Engineer: What is the target, and where on it does the antibody sit?

Analyst: It is a Pseudomonadota protein annotated as containing the C-terminal domain of light-independent protochlorophyllide reductase subunit B. The site is mostly helical, with a short loop, and mixes hydrophobic side chains with lysines. All structures and outcomes here are computational predictions, not experimental measurements.

Engineer: The target sequence is: MPEKQLETAGAEAGDTATLDAPTDAPTWTPDAEQELKKIPFFVRGKVKRNTERFAQARGDREITVETLYDAKAHYSA

The starting antibody Fv is: VH: DVQLQESGPGLVKPSQSLSLTCTVTGYPFLWGAVTNWIRQFPGNKLEWMGYISALIPGSYNPSLKSRISITRDTSKNQFFLQLNSVTTEDTATYYCAIFQEDLYYWGQGTLVTVSA VL: DIVLTQSPTIMSVSPGEKVTLTCSASSSGLSSYLYWYQQKPGSSPKVWIYSTSKLSSGVPARFSGSGSGTSYSLTISSMEAEDAASYFCLQPGDEYFTFGGGTKLELK

In silico complex, binder last:
Amino acid sequence: MPEKQLETAGAEAGDTATLDAPTDAPTWTPDAEQELKKIPFFVRGKVKRNTERFAQARGDREITVETLYDAKAHYSA
Amino acid sequence: DVQLQESGPGLVKPSQSLSLTCTVTGYPFLWGAVTNWIRQFPGNKLEWMGYISALIPGSYNPSLKSRISITRDTSKNQFFLQLNSVTTEDTATYYCAIFQEDLYYWGQGTLVTVSA
Amino acid sequence: DIVLTQSPTIMSVSPGEKVTLTCSASSSGLSSYLYWYQQKPGSSPKVWIYSTSKLSSGVPARFSGSGSGTSYSLTISSMEAEDAASYFCLQPGDEYFTFGGGTKLELK
């Protein structure tokens, strides 16, 4: 596995397209929100945004604990 | 019970590279952890050097960005510091540290002296 | 960039006196939480107070932490000889971590 300083480097940087993703942002299940709280508070915002972009790219309307781990696995492969 | 142990050479010559290893035990792989290198100069000033994370891009202190690299080997629960082109001003005690949830764990520190 | 200022650099206090150490941030900052470290000569820094007001395991109850925004304090209700040490504040962030310059607390 290539080890770069950017563990989530595969996440889409800045979506500048004129067309928005589906009108609703994906919703987080309570279990997924609890899992997010295990991440240091000062990086949670970036992790949340990256996971939402990953879910939107797949067309997911809901973010589960599995979605969190899928996003991590996708970008670390 | 997360524990961290720094290891590496205690003496490095000017213009060479300083290389250190942090070995993490008591937790085989920390999901979401933010792992740091920090150094303390003679006179006690602390300087944050950088961090690496599995979840977001890492970050380096801008004053070191041109000569620092932090990497990891998740199969061994290790992460590494490389600092290139050292001078005597890089003499310090080097610590690895992990931030998990709202707790921050430090290693014991290792003194690295840069001297001809 | 956020700067953490600790004043004074050295504080001398008699046994039994109340101690207040301060840490001031140059702005309201990236983080709403502050960390305090205690360090004695020859030892690594130890997390003493985390998340602004929570005491680490083993820290005597005479210690407390408080603050918000740009102003934070570590208080010792009654100075003991073993409390003589250097104290550093830390504010973690997603782009950089900032340490204060430290206050050396001495027993008079």
């Amino acid at each position: 596995m290539p080890e770069k300083q950017l563990e989530t480097a595969g996440a889409e940087a800045g979506d500048t397209a004129t067309l928005d993703a589906p009108t609703d942002a994906p919703t987080w299940t309570p279990d997924a929100e609890q899992e997010l709280k295990k991440i240091p508070f000062f990086v949670r915002g970036k992790v949340k945004r990256n996971t939402e972009r990953f879910a939107q790219a797949r067309g997911d309307r809901e973010i589960t604990v599995e979605t969190l781990y899928d996003a991590k696995a996708h970008y670390s492969a | 019970d997360v524990q961290l142990q720094e290891s590496g050479p205690g003496l490095v010559k000017p213009s060479q590279s300083l290389s250190l290893t942090c070995t993490v035990t008591g937790y085989p792989f920390l999901w979401g952890a933010v792992t740091n290198w920090i150094r303390q100069f003679p006179g006690n000033k602390l300087e944050w050097m950088g961090y690496i994370s599995a979840l977001i891009p890492g970050s380096y202190n801008p004053s070191l960005k041109s000569r620092i690299s932090i990497t990891r080997d998740t199969s061994k629960n290790q992460f590494f510091l490389q600092l290139n082109s050292v001078t005597t001003e890089d003499t310090a005690t080097y610590y690895c540290a992990i931030f998990q949830e709202d707790l921050y764990y430090w290693g014991q520190g290792t003194l690295v002296t840069v001297s001809a | 960039d956020i700067v953490l200022t600790q004043s004074p650099t050295i504080m001398s206090v008699s046994p039994g006196e109340k101690v207040t150490l301060t840490c001031s941030a140059s702005s309201s900052g990236l983080s709403s939480y502050l960390y305090w470290y205690q360090q004695k000569p020859g030892s690594s820094p130890k997390v003493w107070i985390y998340s602004t007001s929570k005491l680490s395991s083993g820290v005597p109850a005479r210690f407390s932490g408080s603050g918000s925004g740009t102003s934070y304090s570590l208080t010792i209700s009654s100075m003991e000889a073993e409390d003589a040490a250097s104290y550093f504040c830390l504010q973690p962030g997603d782009e950089y971590f900032t340490f204060g310059g430290g206050t050396k607390l001495e027993l008079k």

Numbering runs sequentially along each chain. What happens with heavy-chain Phe99Thr plus light-chain Phe97Val?

Analyst: Heavy-chain Phe99 rests against target Pro40, Phe41 and Phe42, and light-chain Phe97 also meets that Phe42. The mutant ranks worse than the start, which remains the incumbent. It has no reliable docked position. Smaller side chains probably cover this hydrophobic patch poorly, though the two effects cannot be separated.

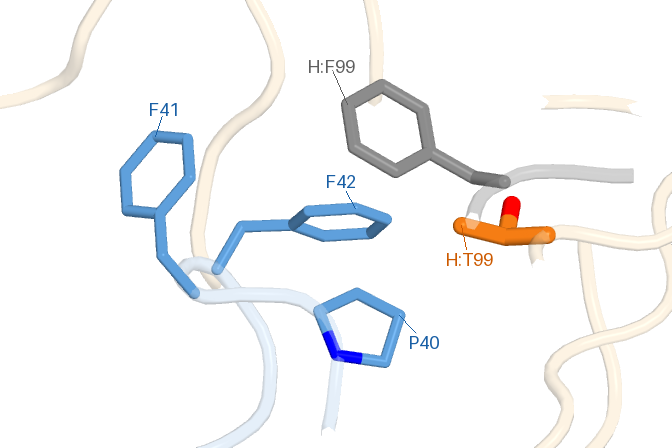
Heavy-chain Phe99Thr is shown with the old side chain in gray, the new in orange, and target Pro40, Phe41 and Phe42 in blue. Each close-up shows one of several predicted models, with close polar atoms joined by dashes; the discussion ignores those that don't recur across predictions.

Engineer: How about heavy-chain Ile56Arg with light-chain Gly93Trp?

Analyst: Heavy-chain Ile56 lies on target Val43, Lys46 and Val47, while light-chain Gly93 grazes target Phe42. Computed binding goes down, and the placement is uncertain. Arginine may suit the valines and positive lysine badly, or tryptophan may not fit where glycine does.

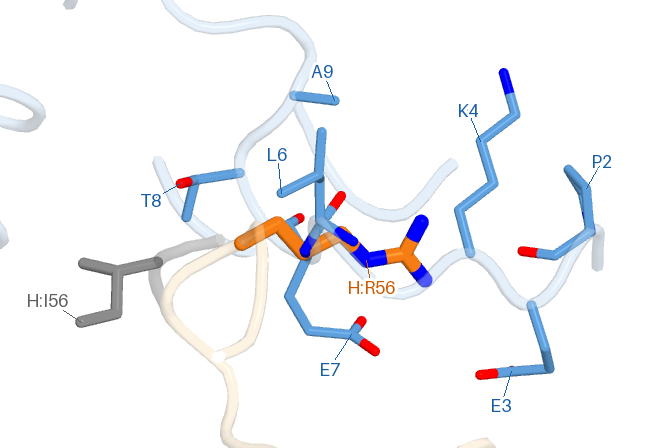
Heavy-chain Ile56Arg is overlaid on the earlier design's pose, with target residues including Pro2, Glu3, Lys4 and Leu6.

Engineer: And heavy-chain Gly32Asn with light-chain Asp94Ser?

Analyst: Heavy-chain Gly32 only brushes target Ile39 and Pro40, and light-chain Asp94 leans on target Val43 and Lys46. This mutant outperforms the start in silico and becomes the incumbent. Heavy-chain Asn32 hydrogen-bonds to the target's Lys38 backbone, light-chain Ser94 keeps the Lys46 contact, and heavy-chain Leu55 loses target Val47. The new bond could anchor the loop, but removing a charge beside a valine might also help.

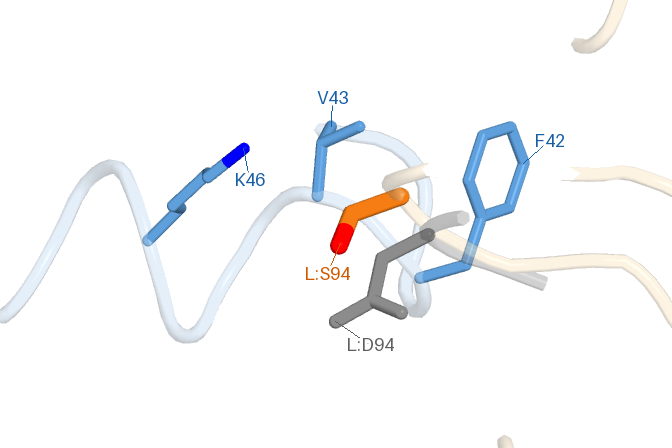
Light-chain Asp94Ser is shown with target Phe42, Val43 and Lys46.

Engineer: What does light-chain Glu95Asp do?

Analyst: That glutamate forms a salt bridge with target Lys46. The ranking is essentially unchanged, so the incumbent stays. Aspartate keeps the bridge, and heavy-chain Asn32 picks up target Ile39. The flexible lysine can probably reach an acid of either length.

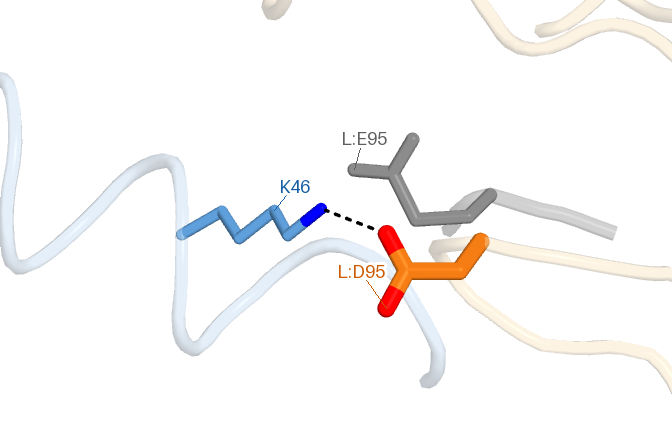
Light-chain Glu95Asp is shown with target Lys46.

Engineer: What about light-chain Tyr33Arg?

Analyst: The tyrosine sits against target Phe41. Computed binding holds about level, and the substitution is not kept. Arginine still lies on that ring, although it brings a positive charge near target Arg44. Its long, flat-ended side chain may stand in for tyrosine well enough.

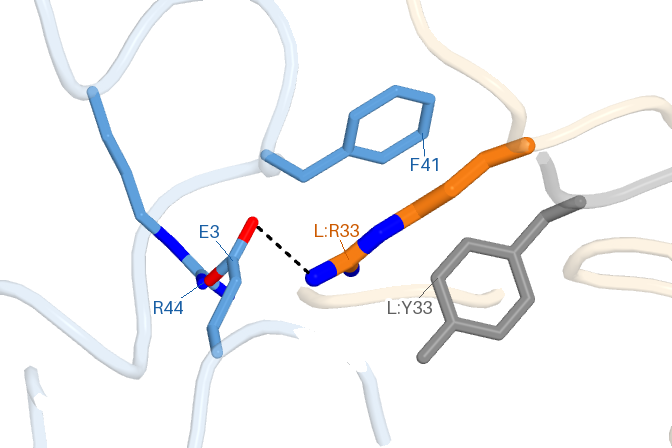
Light-chain Tyr33Arg is shown with target Glu3, Phe41 and Arg44.

Engineer: How does heavy-chain Glu101Trp fare?

Analyst: The glutamate touches target Lys38. The mutant underperforms the incumbent in silico. With no dependable pose, I can only suggest that a bulky, uncharged ring suits this lysine's surroundings less well than an acid.

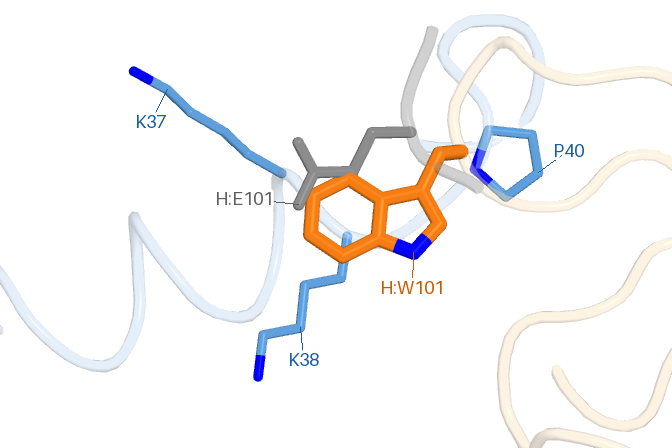
Heavy-chain Glu101Trp is shown with target Lys37, Lys38 and Pro40.

Engineer: And light-chain Pro92Phe?

Analyst: The proline nestles against target Phe41 and Phe42. Computed binding goes down sharply, and the antibody has no convincing placement. Phenylalanine may crowd those rings, and it also gives up proline's restraint on the CDR-L3 backbone.

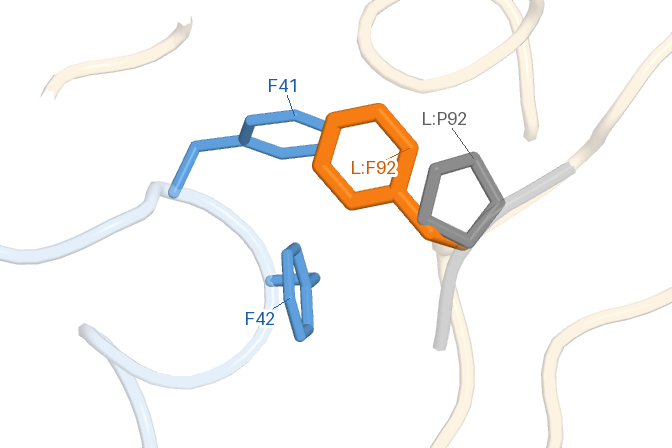
Light-chain Pro92Phe is overlaid on the earlier design's pose, with target Phe41 and Phe42.

Engineer: What comes of heavy-chain Trp31Ile?

Analyst: The tryptophan spans target Glu35, Lys38, Ile39 and Tyr69. Its replacement ranks worse, with the docking left unresolved. Isoleucine is hydrophobic too, but probably too small to bridge these two parts of the target.

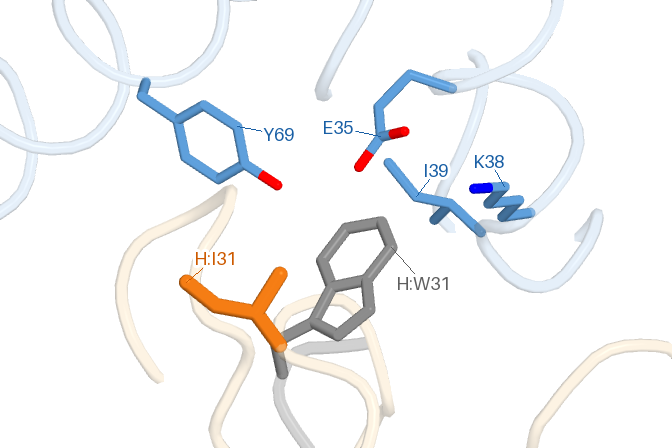
Heavy-chain Trp31Ile is shown with target Glu35, Lys38, Ile39 and Tyr69.

Engineer: What about heavy-chain Leu55Phe together with heavy-chain Glu101Asp?

Analyst: In the incumbent, the leucine contacts just target Ile39, and the glutamate target Lys38. Computed binding goes up, so both substitutions carry forward. Heavy-chain Phe55 reaches target Ile39, Val47, Leu68 and Lys72, and its backbone hydrogen-bonds to target Asn50. Heavy-chain Asp101 makes no lasting contact.

Elsewhere, heavy-chain Asn32, Tyr51 and Ala54 gain target Ile39, Val43 and Lys72 respectively, while light-chain Pro92 loses target Phe41. The ring plausibly fills a hydrophobic pocket between helices, though this pair cannot show which substitution is responsible.

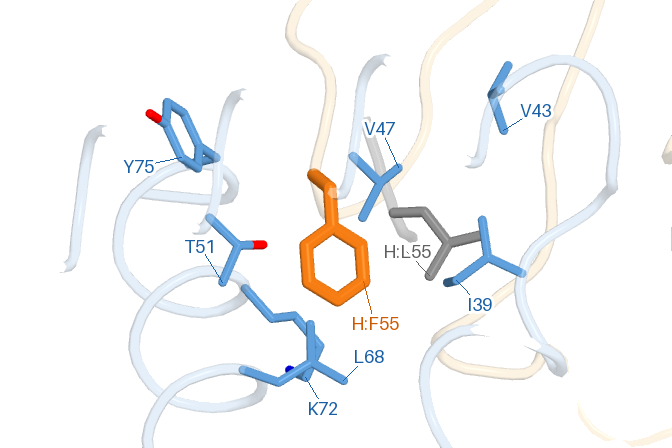
Heavy-chain Leu55Phe is shown with target residues including Ile39, Val47, Leu68 and Lys72.

Engineer: How do heavy-chain Phe55Ser and Ser59Ala do together?

Analyst: The phenylalanine occupies that pocket, and the serine makes glancing contact with target Lys46. The mutant ranks far worse and yields no trustworthy pose. A small polar residue would leave the pocket largely empty, although losing the hydroxyl of heavy-chain Ser59 could contribute.

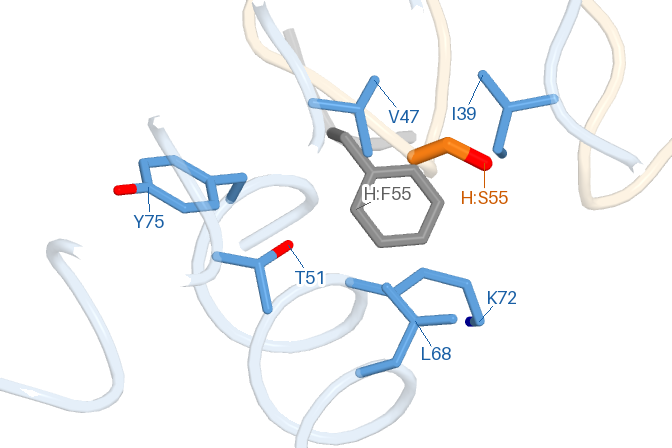
Heavy-chain Phe55Ser is overlaid on the earlier design's pose, with target residues including Ile39, Val47, Leu68 and Lys72.

Engineer: And heavy-chain Asn32Leu?

Analyst: The asparagine bonds to the target's Lys38 backbone and touches target Ile39. Here the mutant underperforms in silico by a wide margin. Leucine contacts Lys38, but its side chain cannot hydrogen-bond. Heavy-chain Trp31 and Pro57 lose target Lys38 and Tyr75 respectively, though light-chain Pro92 regains target Phe41. The polar amide seems to matter, since a similarly sized hydrophobe cannot replace it.

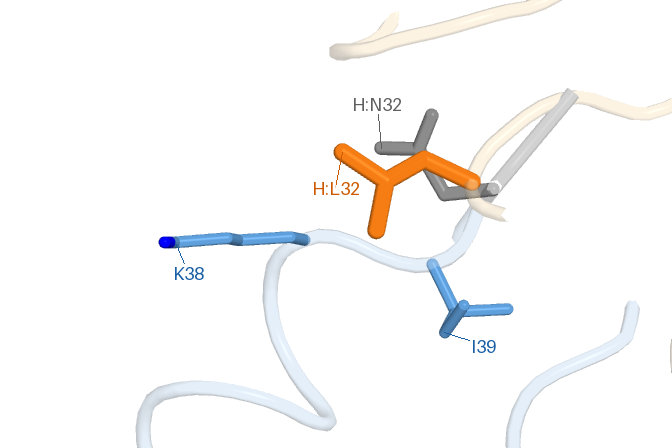
Heavy-chain Asn32Leu is shown with target Lys38 and Ile39.

Engineer: What does heavy-chain Phe55Tyr give?

Analyst: The phenylalanine sits among target Ile39, Val47, Leu68 and Lys72, with its backbone bonded to target Asn50. Computed binding goes down steeply. Tyrosine keeps all of that, adds target Ala71 and hydrogen-bonds to the target's Leu68 backbone, yet heavy-chain Ala54 loses its backbone-to-backbone bond with target Ser76. The contacts hardly explain so large a drop. Burying a hydroxyl may be costly, or may nudge the loop out of place.

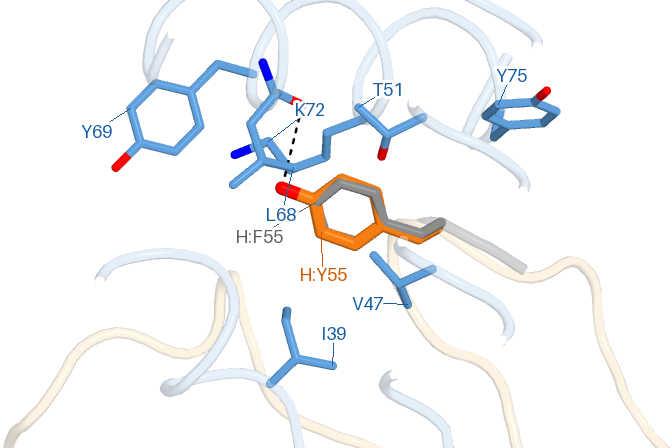
Heavy-chain Phe55Tyr is shown with target residues including Ile39, Val47, Leu68 and Lys72.

Engineer: How about light-chain Pro92Gly with light-chain Ser94Pro?

Analyst: The proline now rests on target Phe42, and the serine skims target Phe42, Val43 and Lys46. This pair ranks much worse. The antibody shifts, leaving the glycine only faintly against Phe42 and the new proline at the edge of target Lys46 and Arg49, while heavy-chain Phe55 gains target Ala71. Loosening one backbone position and stiffening another may reshape CDR-L3.

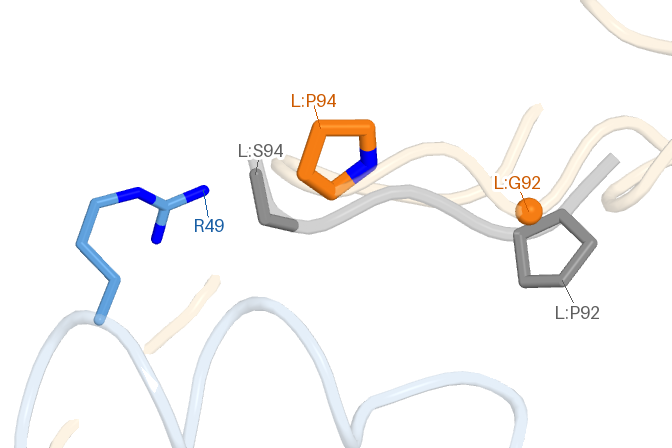
Light-chain Ser94Pro and Pro92Gly are shown near target Arg49, with the old binder overlaid on the new pose.

Engineer: And heavy-chain Ala54Tyr?

Analyst: The alanine touches target Lys72, and its backbone hydrogen-bonds with target Ser76. In silico, the mutant heavily underperforms the incumbent. Tyrosine keeps Lys72 but loses the Ser76 bonds. Heavy-chain Phe55 gains target Tyr69, while heavy-chain Trp31 loses target Glu35, Tyr69 and Lys72. The added bulk likely prevents a close backbone approach and unsettles the tryptophan.

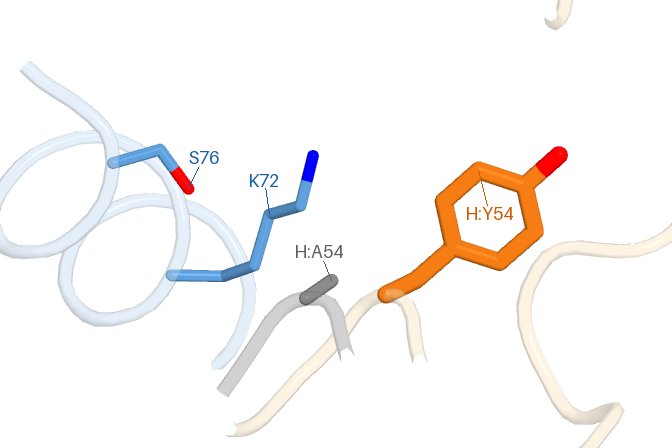
Heavy-chain Ala54Tyr is shown with target Lys72 and Ser76.

Engineer: What happens with heavy-chain Phe29Ile?

Analyst: This phenylalanine has no persistent contact with the target. The mutant ranks better and takes over as the incumbent. Isoleucine makes no steady contact either. Heavy-chain Val34 and Ile56 lose target Phe42 and Val43 respectively, and heavy-chain Ala54 drops one bond to target Ser76 but keeps the backbone-to-backbone one. These contacts don't account for the gain, which may come indirectly from how CDR-H1 is supported.

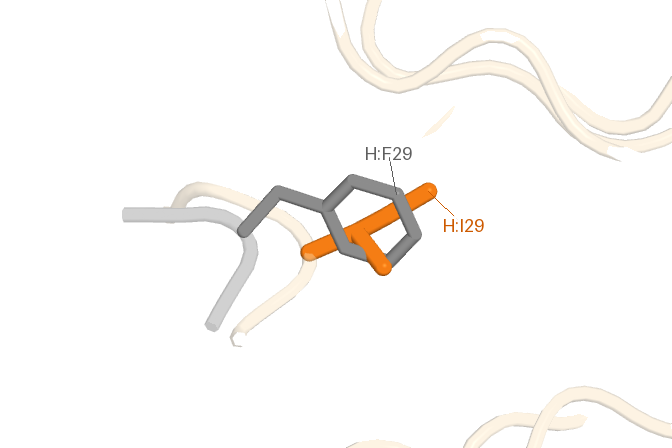
Heavy-chain Phe29Ile is shown with no target residue near enough to draw.

Engineer: Which design comes out best overall?

Analyst: That one, carrying heavy-chain Phe29Ile, Gly32Asn, Leu55Phe and Glu101Asp with light-chain Asp94Ser. It ranks far better than the start, and its predicted interface is moderately confident.

Its sequence is: VH: DVQLQESGPGLVKPSQSLSLTCTVTGYPILWNAVTNWIRQFPGNKLEWMGYISAFIPGSYNPSLKSRISITRDTSKNQFFLQLNSVTTEDTATYYCAIFQDDLYYWGQGTLVTVSA VL: DIVLTQSPTIMSVSPGEKVTLTCSASSSGLSSYLYWYQQKPGSSPKVWIYSTSKLSSGVPARFSGSGSGTSYSLTISSMEAEDAASYFCLQPGSEYFTFGGGTKLELK

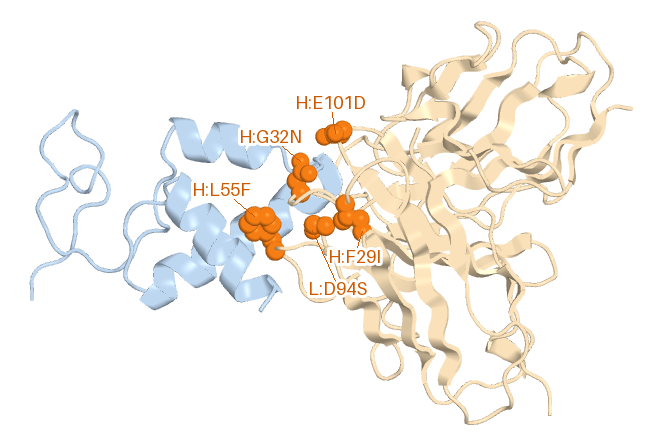
The whole final complex is shown with the target pale blue, the binder pale orange, and side chains that differ from the start as orange spheres.

Engineer: So what does this target want from a binder?

Analyst: The predictions favor hydrophobic packing held in place by polar contacts. On the heavy chain, that means phenylalanine at 55 for the pocket around target Ile39, Val47 and Leu68, and a broad tryptophan at 31. Asparagine at 32 bonds to the target's Lys38 backbone, and a small alanine at 54 lets the loop approach target Ser76. Isoleucine is preferred to phenylalanine at heavy-chain 29, for unclear reasons.

Around target Pro40, Phe41 and Phe42, they favor keeping light-chain Pro92 and, judging from paired substitutions, heavy-chain Phe99 and light-chain Phe97. Light-chain 95 accepts either acid opposite target Lys46, and light-chain 33 tolerates arginine.

They disfavor tyrosine at heavy-chain 55, leucine at heavy-chain 32, shrinking the interface's large aromatics, and bulky rings at heavy-chain 54 or 101 or light-chain 92. Extra contacts alone do not guarantee better predicted binding.